Student: Which surface of the target, a DUF5050 domain-containing protein from Cytophagales, does this nanobody cover?

Target: MKPNYLLRVLLIAAVLFASKATAQSLTYIRSVPVSKPEAISLDRLSNIYVTDAKNILYKFDPTGKAIQTFSPPATGHVANVEAWNMVKTLLFYDDRQQITLLDRFLTPITSARLSDFTNGIIRTATLAADDRIWLLNESDVTLSKVDIRYPDAVLKTELNQILTESAGDIRFMREYQNNLYMLDRNSGIYIFDNMGNYKKRLPLAGVNYIGFKDEELYYVKENQLIFLNLYNQQNRTINLPAGKNYSKALVGEKFYYFFTSSGFDIYSLH

Starting nanobody: QVQLVESGGGLVQAGGSLRLSCAASGSTISDADVGWYRQAPGKQRELVAAILGFGFIFYADSVKGRFTLSRDNAKNTVYLQMNSLKPEDTAVYYCNVFDDDDYWGQGTQVTVSS

Here is the predicted structure of the unmutated complex.
Amino acid sequence: MKPNYLLRVLLIAAVLFASKATAQSLTYIRSVPVSKPEAISLDRLSNIYVTDAKNILYKFDPTGKAIQTFSPPATGHVANVEAWNMVKTLLFYDDRQQITLLDRFLTPITSARLSDFTNGIIRTATLAADDRIWLLNESDVTLSKVDIRYPDAVLKTELNQILTESAGDIRFMREYQNNLYMLDRNSGIYIFDNMGNYKKRLPLAGVNYIGFKDEELYYVKENQLIFLNLYNQQNRTINLPAGKNYSKALVGEKFYYFFTSSGFDIYSLH
Amino acid sequence: QVQLVESGGGLVQAGGSLRLSCAASGSTISDADVGWYRQAPGKQRELVAAILGFGFIFYADSVKGRFTLSRDNAKNTVYLQMNSLKPEDTAVYYCNVFDDDDYWGQGTQVTVSS
Repeated sequence: MKPNYLLRVLLIAAVLFASKATAQSLTYIRSVPVSKPEAISLDRLSNIYVTDAKNILYKFDPTGKAIQTFSPPATGHVANVEAWNMVKTLLFYDDRQQITLLDRFLTPITSARLSDFTNGIIRTATLAADDRIWLLNESDVTLSKVDIRYPDAVLKTELNQILTESAGDIRFMREYQNNLYMLDRNSGIYIFDNMGNYKKRLPLAGVNYIGFKDEELYYVKENQLIFLNLYNQQNRTINLPAGKNYSKALVGEKFYYFFTSSGFDIYSLH
Repeated sequence: QVQLVESGGGLVQAGGSLRLSCAASGSTISDADVGWYRQAPGKQRELVAAILGFGFIFYADSVKGRFTLSRDNAKNTVYLQMNSLKPEDTAVYYCNVFDDDDYWGQGTQVTVSS
């Protein structure tokens, strides 16, 4: 095969695959600039939460209009935001080892130092449906659930026999519909029940964020938005718009939000 | 289509008590997140107290020990008992119910005089 013919065949196949993978057309709505978006979250009204390069938390409505910000006087690195609970929004500061809870208007409710609940370094944290907080302790390799109102009520799971695949790169967790999903960027998604019992792993590499909509888990990989049905394991895909490097997505009720290093783009699907 | 009717606001002297009620119609609130928010003049609306589904209750630090949130599922009503009221509690108080849709009452004024 001549080099040009093979390259042309690969390029034609890539274009045709992209065209056929989009069963519906994505319609561009607008772009929202955010410098180096890092932590993202979606609430149940499709408001978008995103931290910028200065660790300022922005809240946007579903159309991308800014509605609130949270910019505390002391700067810390926001490693995770969880806004699905319409009463509390969690911020986890990994450099300060601190949890801050905000109300839905981003007014502070409380802050807690993680040293009050455990020893060692917490890698990531998220809200549980039962008003507790999940903690991943990298120092002793445990998963725990704590109640900041009653700090001696701790559920703890040893992870040494579960996380055997790698040194791990776990920076994200989320509870959804009574399961905790722990994302290891190297080895995939570890699934636990709401009591901390290990259920299974979904092998997956190169994914930095997972989201949930209805009965589906979704993520961005290889310029596709991939949906996995949580109950029947069927996949579906949407090709992301060409010409940008999208790393993560949020799926709202009406719109799709695709993230780059300079902000996010809003699309509808028809 | 949930509709919320707040009542029980008014003028009260510092140290006094008021009981706010939020009666819901159009759907049951027993599984919903319900709560009270307040907005003072020139300030952003803020959480006062809320019940999550499954019955978990929390309070803002500024009201802990003074306010008590309760729900009567038979009457489809949420109550906020406010004791030891202070002038800084002066605000419009709003009832919120969230059950896949976001519902707000019209607000009831609470004024605490010194």

Tutor: A patch made mostly of loops, mixing charged and hydrophobic side chains. Everything I say about structures and binding is computed, not measured. Numbering is sequential along each chain, not by an antibody scheme.

The binder's CDR3 meets target Arg44, Leu45, Met86 and Arg104, and its CDR2 covers Val87, Lys88 and Asp131. Its framework lies against Phe105 and neighbouring residues, with a backbone hydrogen bond from binder Leu47 to target Asp103.

Student: Does L52I+F98Y leave binding increased, decreased or unchanged?

Tutor: Greatly decreased, by prediction. In the starting design, binder Leu52 rests on target Val87, and Phe98 on Arg44, Leu45 and Met86. The mutant has no reliable placement. The added hydroxyl may suit that largely greasy spot poorly, but the two changes cannot be separated.

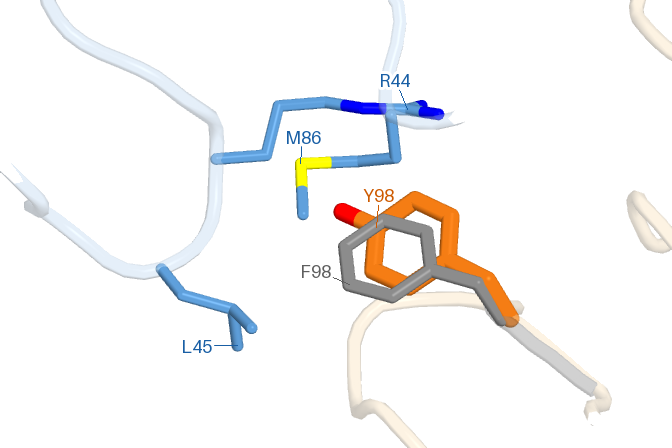
F98Y laid onto the earlier pose, with the old side chain gray, the new one orange, and target Arg44, Leu45 and Met86 blue. Throughout, dashed lines are the polar contacts of just the one model drawn; some don't hold up in repeat predictions, and the text doesn't count them.

Student: Does D33Y reduce binding?

Tutor: No, it is predicted to increase it. Binder Asp33 in CDR1 gives up a salt bridge with target Arg44, and the tyrosine only brushes Arg44, Asn85 and Val87. Those contacts do not explain the gain. This mutant becomes the parent sequence, the best so far and the base for the next change.

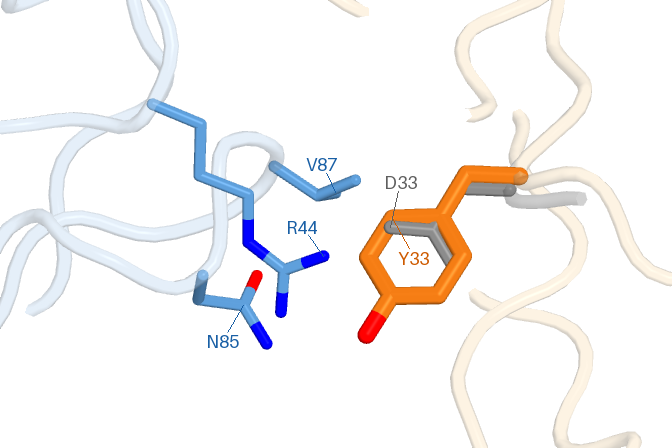
D33Y beside target Arg44, Asn85 and Val87.

Student: Where does L52F+F54I land relative to the parent sequence?

Tutor: Below it, in the predictions. The pose shifts: binder residue 52 leaves target Val87 and Asp131 for Arg44, Leu45 and Met86, while residue 54 loses its hold on Ala129 and Asp130. The framework's hydrogen bond to Asp103 also goes. The larger ring at 52 may displace CDR2, though either change could be responsible.

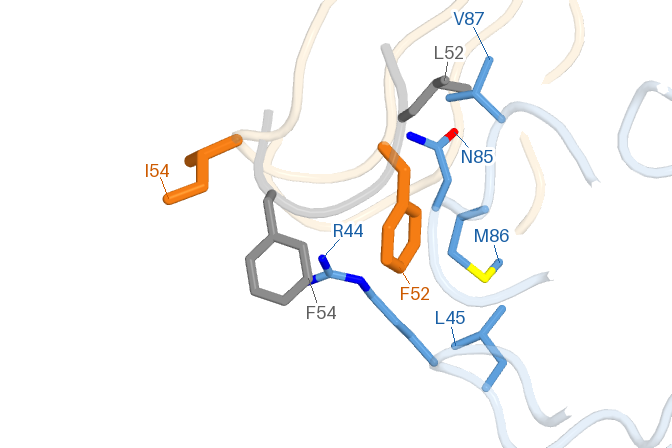
L52F+F54I, with the old binder laid onto the new pose, near target Arg44, Leu45, Asn85, Met86 and Val87.

Student: After Y33H, how well does this binder bind?

Tutor: Probably far less well. The tyrosine's light contacts with target Arg44, Asn85 and Val87 give way to an uncertain pose. Histidine perhaps offers neither tyrosine's broad ring nor aspartate's negative charge.

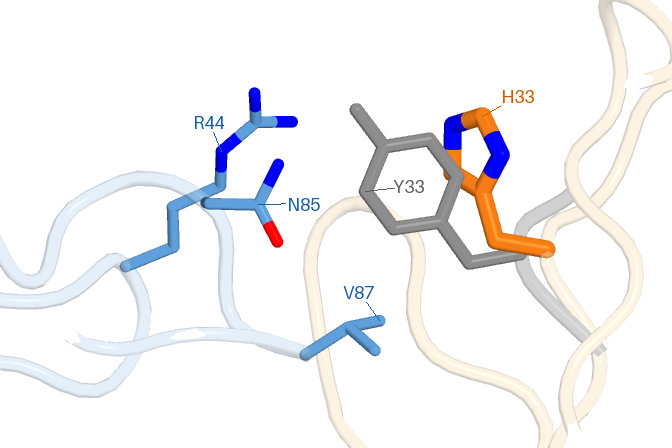
Y33H laid onto the earlier pose beside target Arg44, Asn85 and Val87.

Student: In deciding what to keep, should we expect F54M+F58A to bind worse than the parent sequence?

Tutor: No, it is predicted to bind better, and it becomes the parent sequence. Binder residue 54 moves from target Ala129 and Asp130 to Asp131 and Arg132, and its backbone hydrogen-bonds to Arg149. Residue 58 keeps Ile109 but releases Lys88. In the shifted pose, binder Tyr33 hydrogen-bonds to Asn85 and Asp131, although the bond to Asp103 is lost. A flexible methionine and a small alanine may let CDR2 settle differently, but neither earns the credit alone.

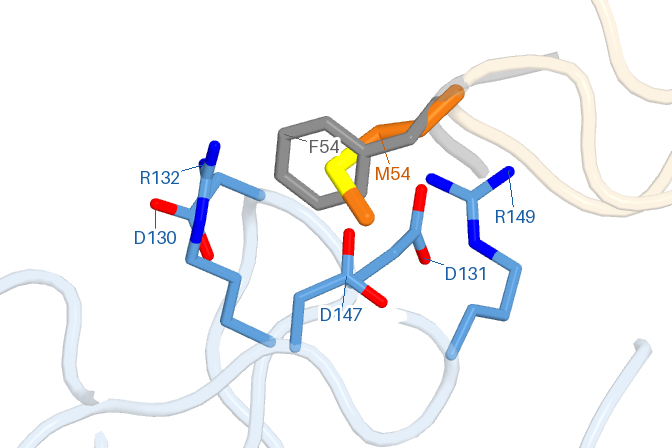
F54M, with the old binder laid onto the new pose, near target Asp130, Asp131, Arg132, Asp147 and Arg149.

Student: Tell me whether Y33G+G53K+G55S affects binding.

Tutor: It seems to: predicted binding weakens. Glycine cannot make Tyr33's hydrogen bonds to target Asn85 and Asp131. The binder's two CDR2 glycines graze Asp131 and Arg149, but their replacements find no lasting partner. The pose shifts, and regained framework contacts apparently do not compensate.

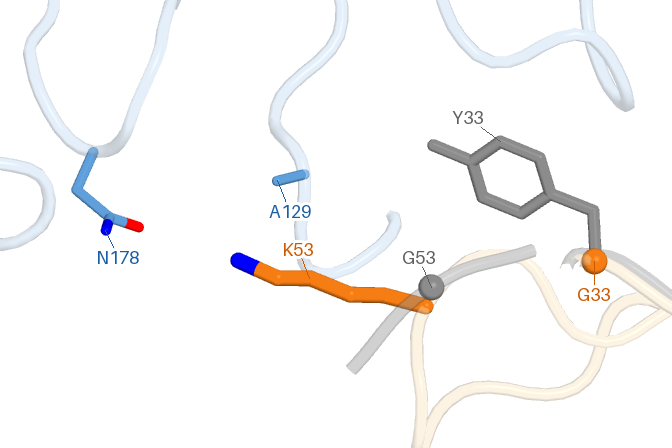
Y33G+G53K, with the old binder laid onto the new pose, shown with target Ala129 and Asn178.

Student: How would you classify binding with M54S+F56Q+F98W?

Tutor: As sharply decreased in the modelling, with no trustworthy pose. In the parent sequence, Met54 lies against target Asp131 and Arg132, Phe56 against Thr110 and Arg149, and Phe98 against Arg44, Met86 and Val87. Two hydrophobic side chains turn polar and the third grows, so lost packing and crowding are both plausible.

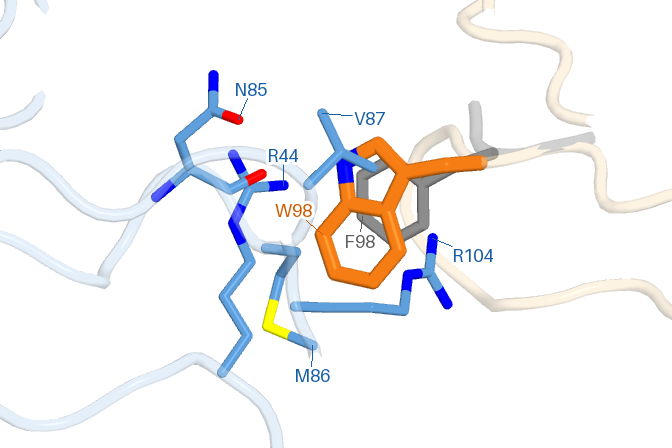
F98W laid onto the earlier pose among target Arg44, Asn85, Met86, Val87 and Arg104.

Student: Does F56I+D102Y reduce binding?

Tutor: Yes, a large drop is predicted, and the binder's position becomes uncertain. The changes remove its ring beside target Thr110 and Arg149, and the CDR3 charge that pairs with Arg104. Losing that salt bridge may matter, but no mutant tests it alone.

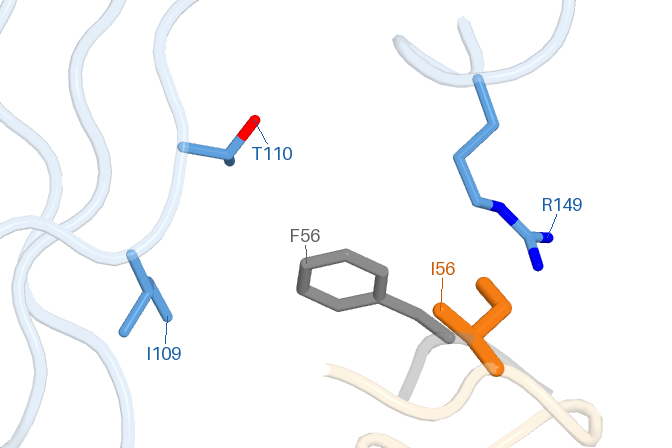
F56I laid onto the earlier pose near target Ile109, Thr110 and Arg149.

Student: Where does Y33W+G55E land against the parent sequence?

Tutor: Far below it, as computed, and in a different pose. Binder residue 33 trades its hydrogen bonds to target Asn85 and Asp131 for contact with Met86, Val87 and Arg104. Glu55 finds no steady partner, whereas the glycine grazes Arg149. Tryptophan may be too bulky, or the loop may need glycine's flexibility.

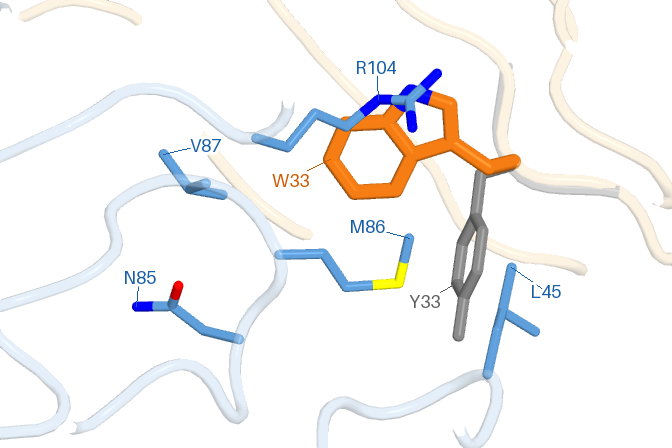
Y33W, with the old binder laid onto the new pose, near target Leu45, Asn85, Met86, Val87 and Arg104.

Student: How well does it bind after G53A+F56E+F98A?

Tutor: Probably much less well, and no dependable pose emerges. Binder Ala98 removes the ring that covers target Arg44, Met86 and Val87. Ala53 and Glu56 add a methyl group and a negative charge near acidic Asp131. Any of these could contribute.

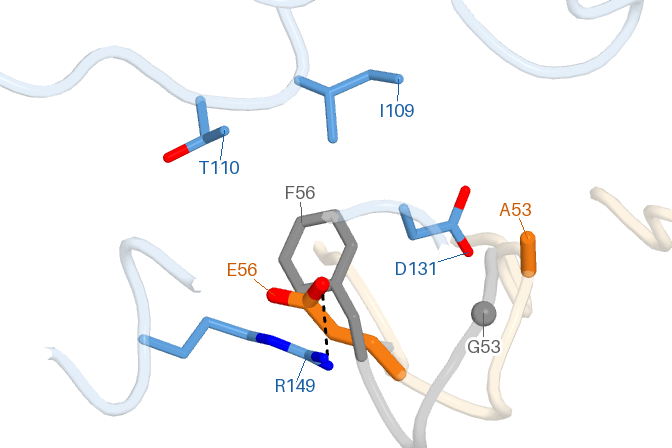
F56E+G53A near target Ile109, Thr110, Asp131 and Arg149.

Student: Should F98D bind worse than the parent sequence?

Tutor: Yes, far worse by prediction, with no convincing placement. This change isolates binder position 98. Although target Arg44 could attract an aspartate, the site appears to need a nonpolar ring against Met86 and Val87. That fits the large drops in the mutants carrying tyrosine, tryptophan or alanine here.

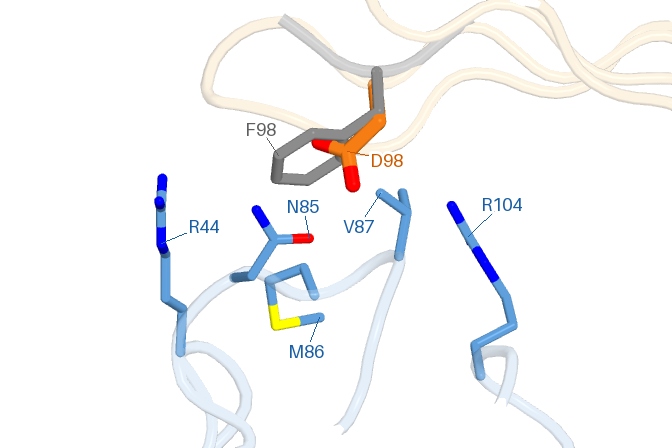
F98D laid onto the earlier pose among target Arg44, Asn85, Met86, Val87 and Arg104.

Student: Tell me whether G55T+F56L affects binding.

Tutor: It appears to: modelled binding weakens. Binder residue 56 leaves target Thr110 and Arg149 for Arg44 and Asn85, Thr55 makes no stable contact, and Met54 loses its backbone bond to Arg149. Branched threonine may distort a turn that glycine allows, though the leucine could also be the cause.

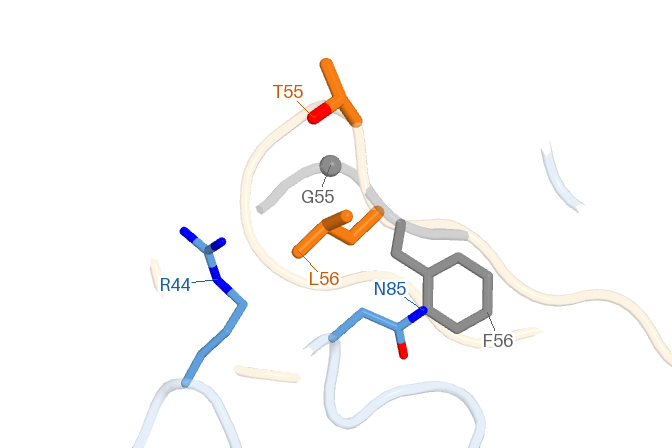
F56L+G55T, with the old binder laid onto the new pose, near target Arg44 and Asn85.

Student: With F56N, is binding increased, decreased or unchanged?

Tutor: About unchanged, the predictions say, so the parent sequence stays. Binder residue 56 exchanges target Thr110 and Arg149 for Asp131. As the pose shifts, Tyr33 loses its hydrogen bonds while the framework regains Arg104, Thr107 and Asp103. The trade seems even, suggesting that a ring at 56 is not essential.

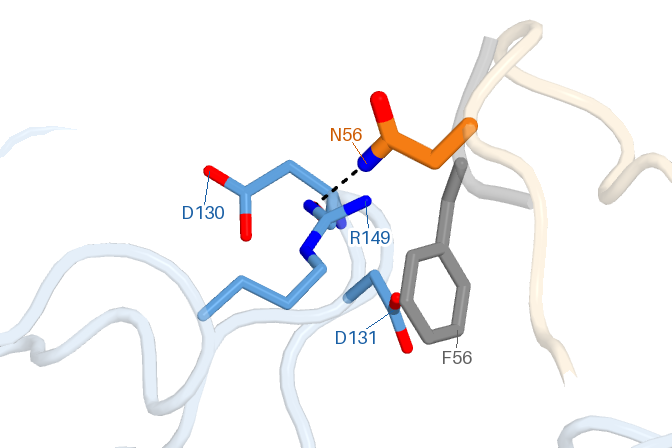
F56N, with the old binder laid onto the new pose, near target Asp130, Asp131 and Arg149.

Student: Does Y33D+L52I+F56Y reduce binding?

Tutor: No, predicted binding increases, and all three changes are kept. Binder Asp33 gives up the tyrosine's hydrogen bonds and restores the salt bridge with target Arg44. Ile52 keeps Val87 but lets go of Lys88. Tyr56 stays against Arg149 and hydrogen-bonds to Asp131, plausibly taking over from Tyr33. The shifted pose also brings the framework against Arg104 and Thr107. No change can be credited alone, but L52I is tolerated here, which casts more suspicion on F98Y in the first mutant.

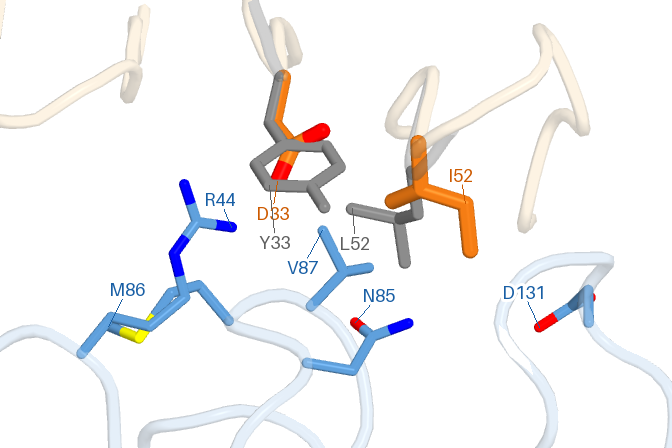
Y33D+L52I, with the old binder laid onto the new pose, near target Arg44, Asn85, Met86, Val87 and Asp131.

Student: Which design is best overall?

Tutor: That last mutant, which carries L52I+F54M+F56Y+F58A relative to the start. It is predicted to bind far better than the starting nanobody, with a confidently modelled interface.

Final nanobody: QVQLVESGGGLVQAGGSLRLSCAASGSTISDADVGWYRQAPGKQRELVAAIIGMGYIAYADSVKGRFTLSRDNAKNTVYLQMNSLKPEDTAVYYCNVFDDDDYWGQGTQVTVSS

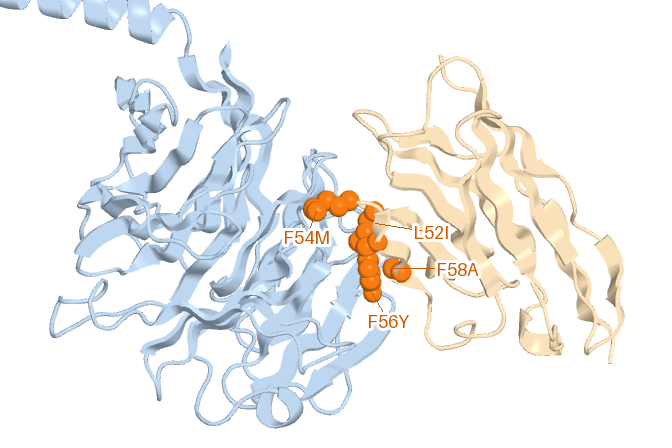
The final complex, with the target pale blue, the binder pale orange and side chains that differ from the start as orange spheres.

Student: So what does this target want from a binder?

Tutor: The predictions favor phenylalanine at binder position 98, against target Arg44, Leu45 and Met86, flanked by aspartates at 33 and 102 that pair with Arg44 and Arg104. Tyrosine can also serve at 33, depending on CDR2. In that loop, they favor an aliphatic residue at 52 over Val87, methionine at 54 together with alanine at 58, and tyrosine at 56 reaching Asp131 and Arg149. Binder Tyr37, Arg45 and Trp104 cover Phe105, and Leu47 bonds to Asp103, though none of these is tested.

The predictions argue against replacing Phe98 or putting histidine at 33. Less certainly, since the evidence comes from combined changes, they disfavor a ring at 52 and the loss of Gly53, Gly55 or Asp102.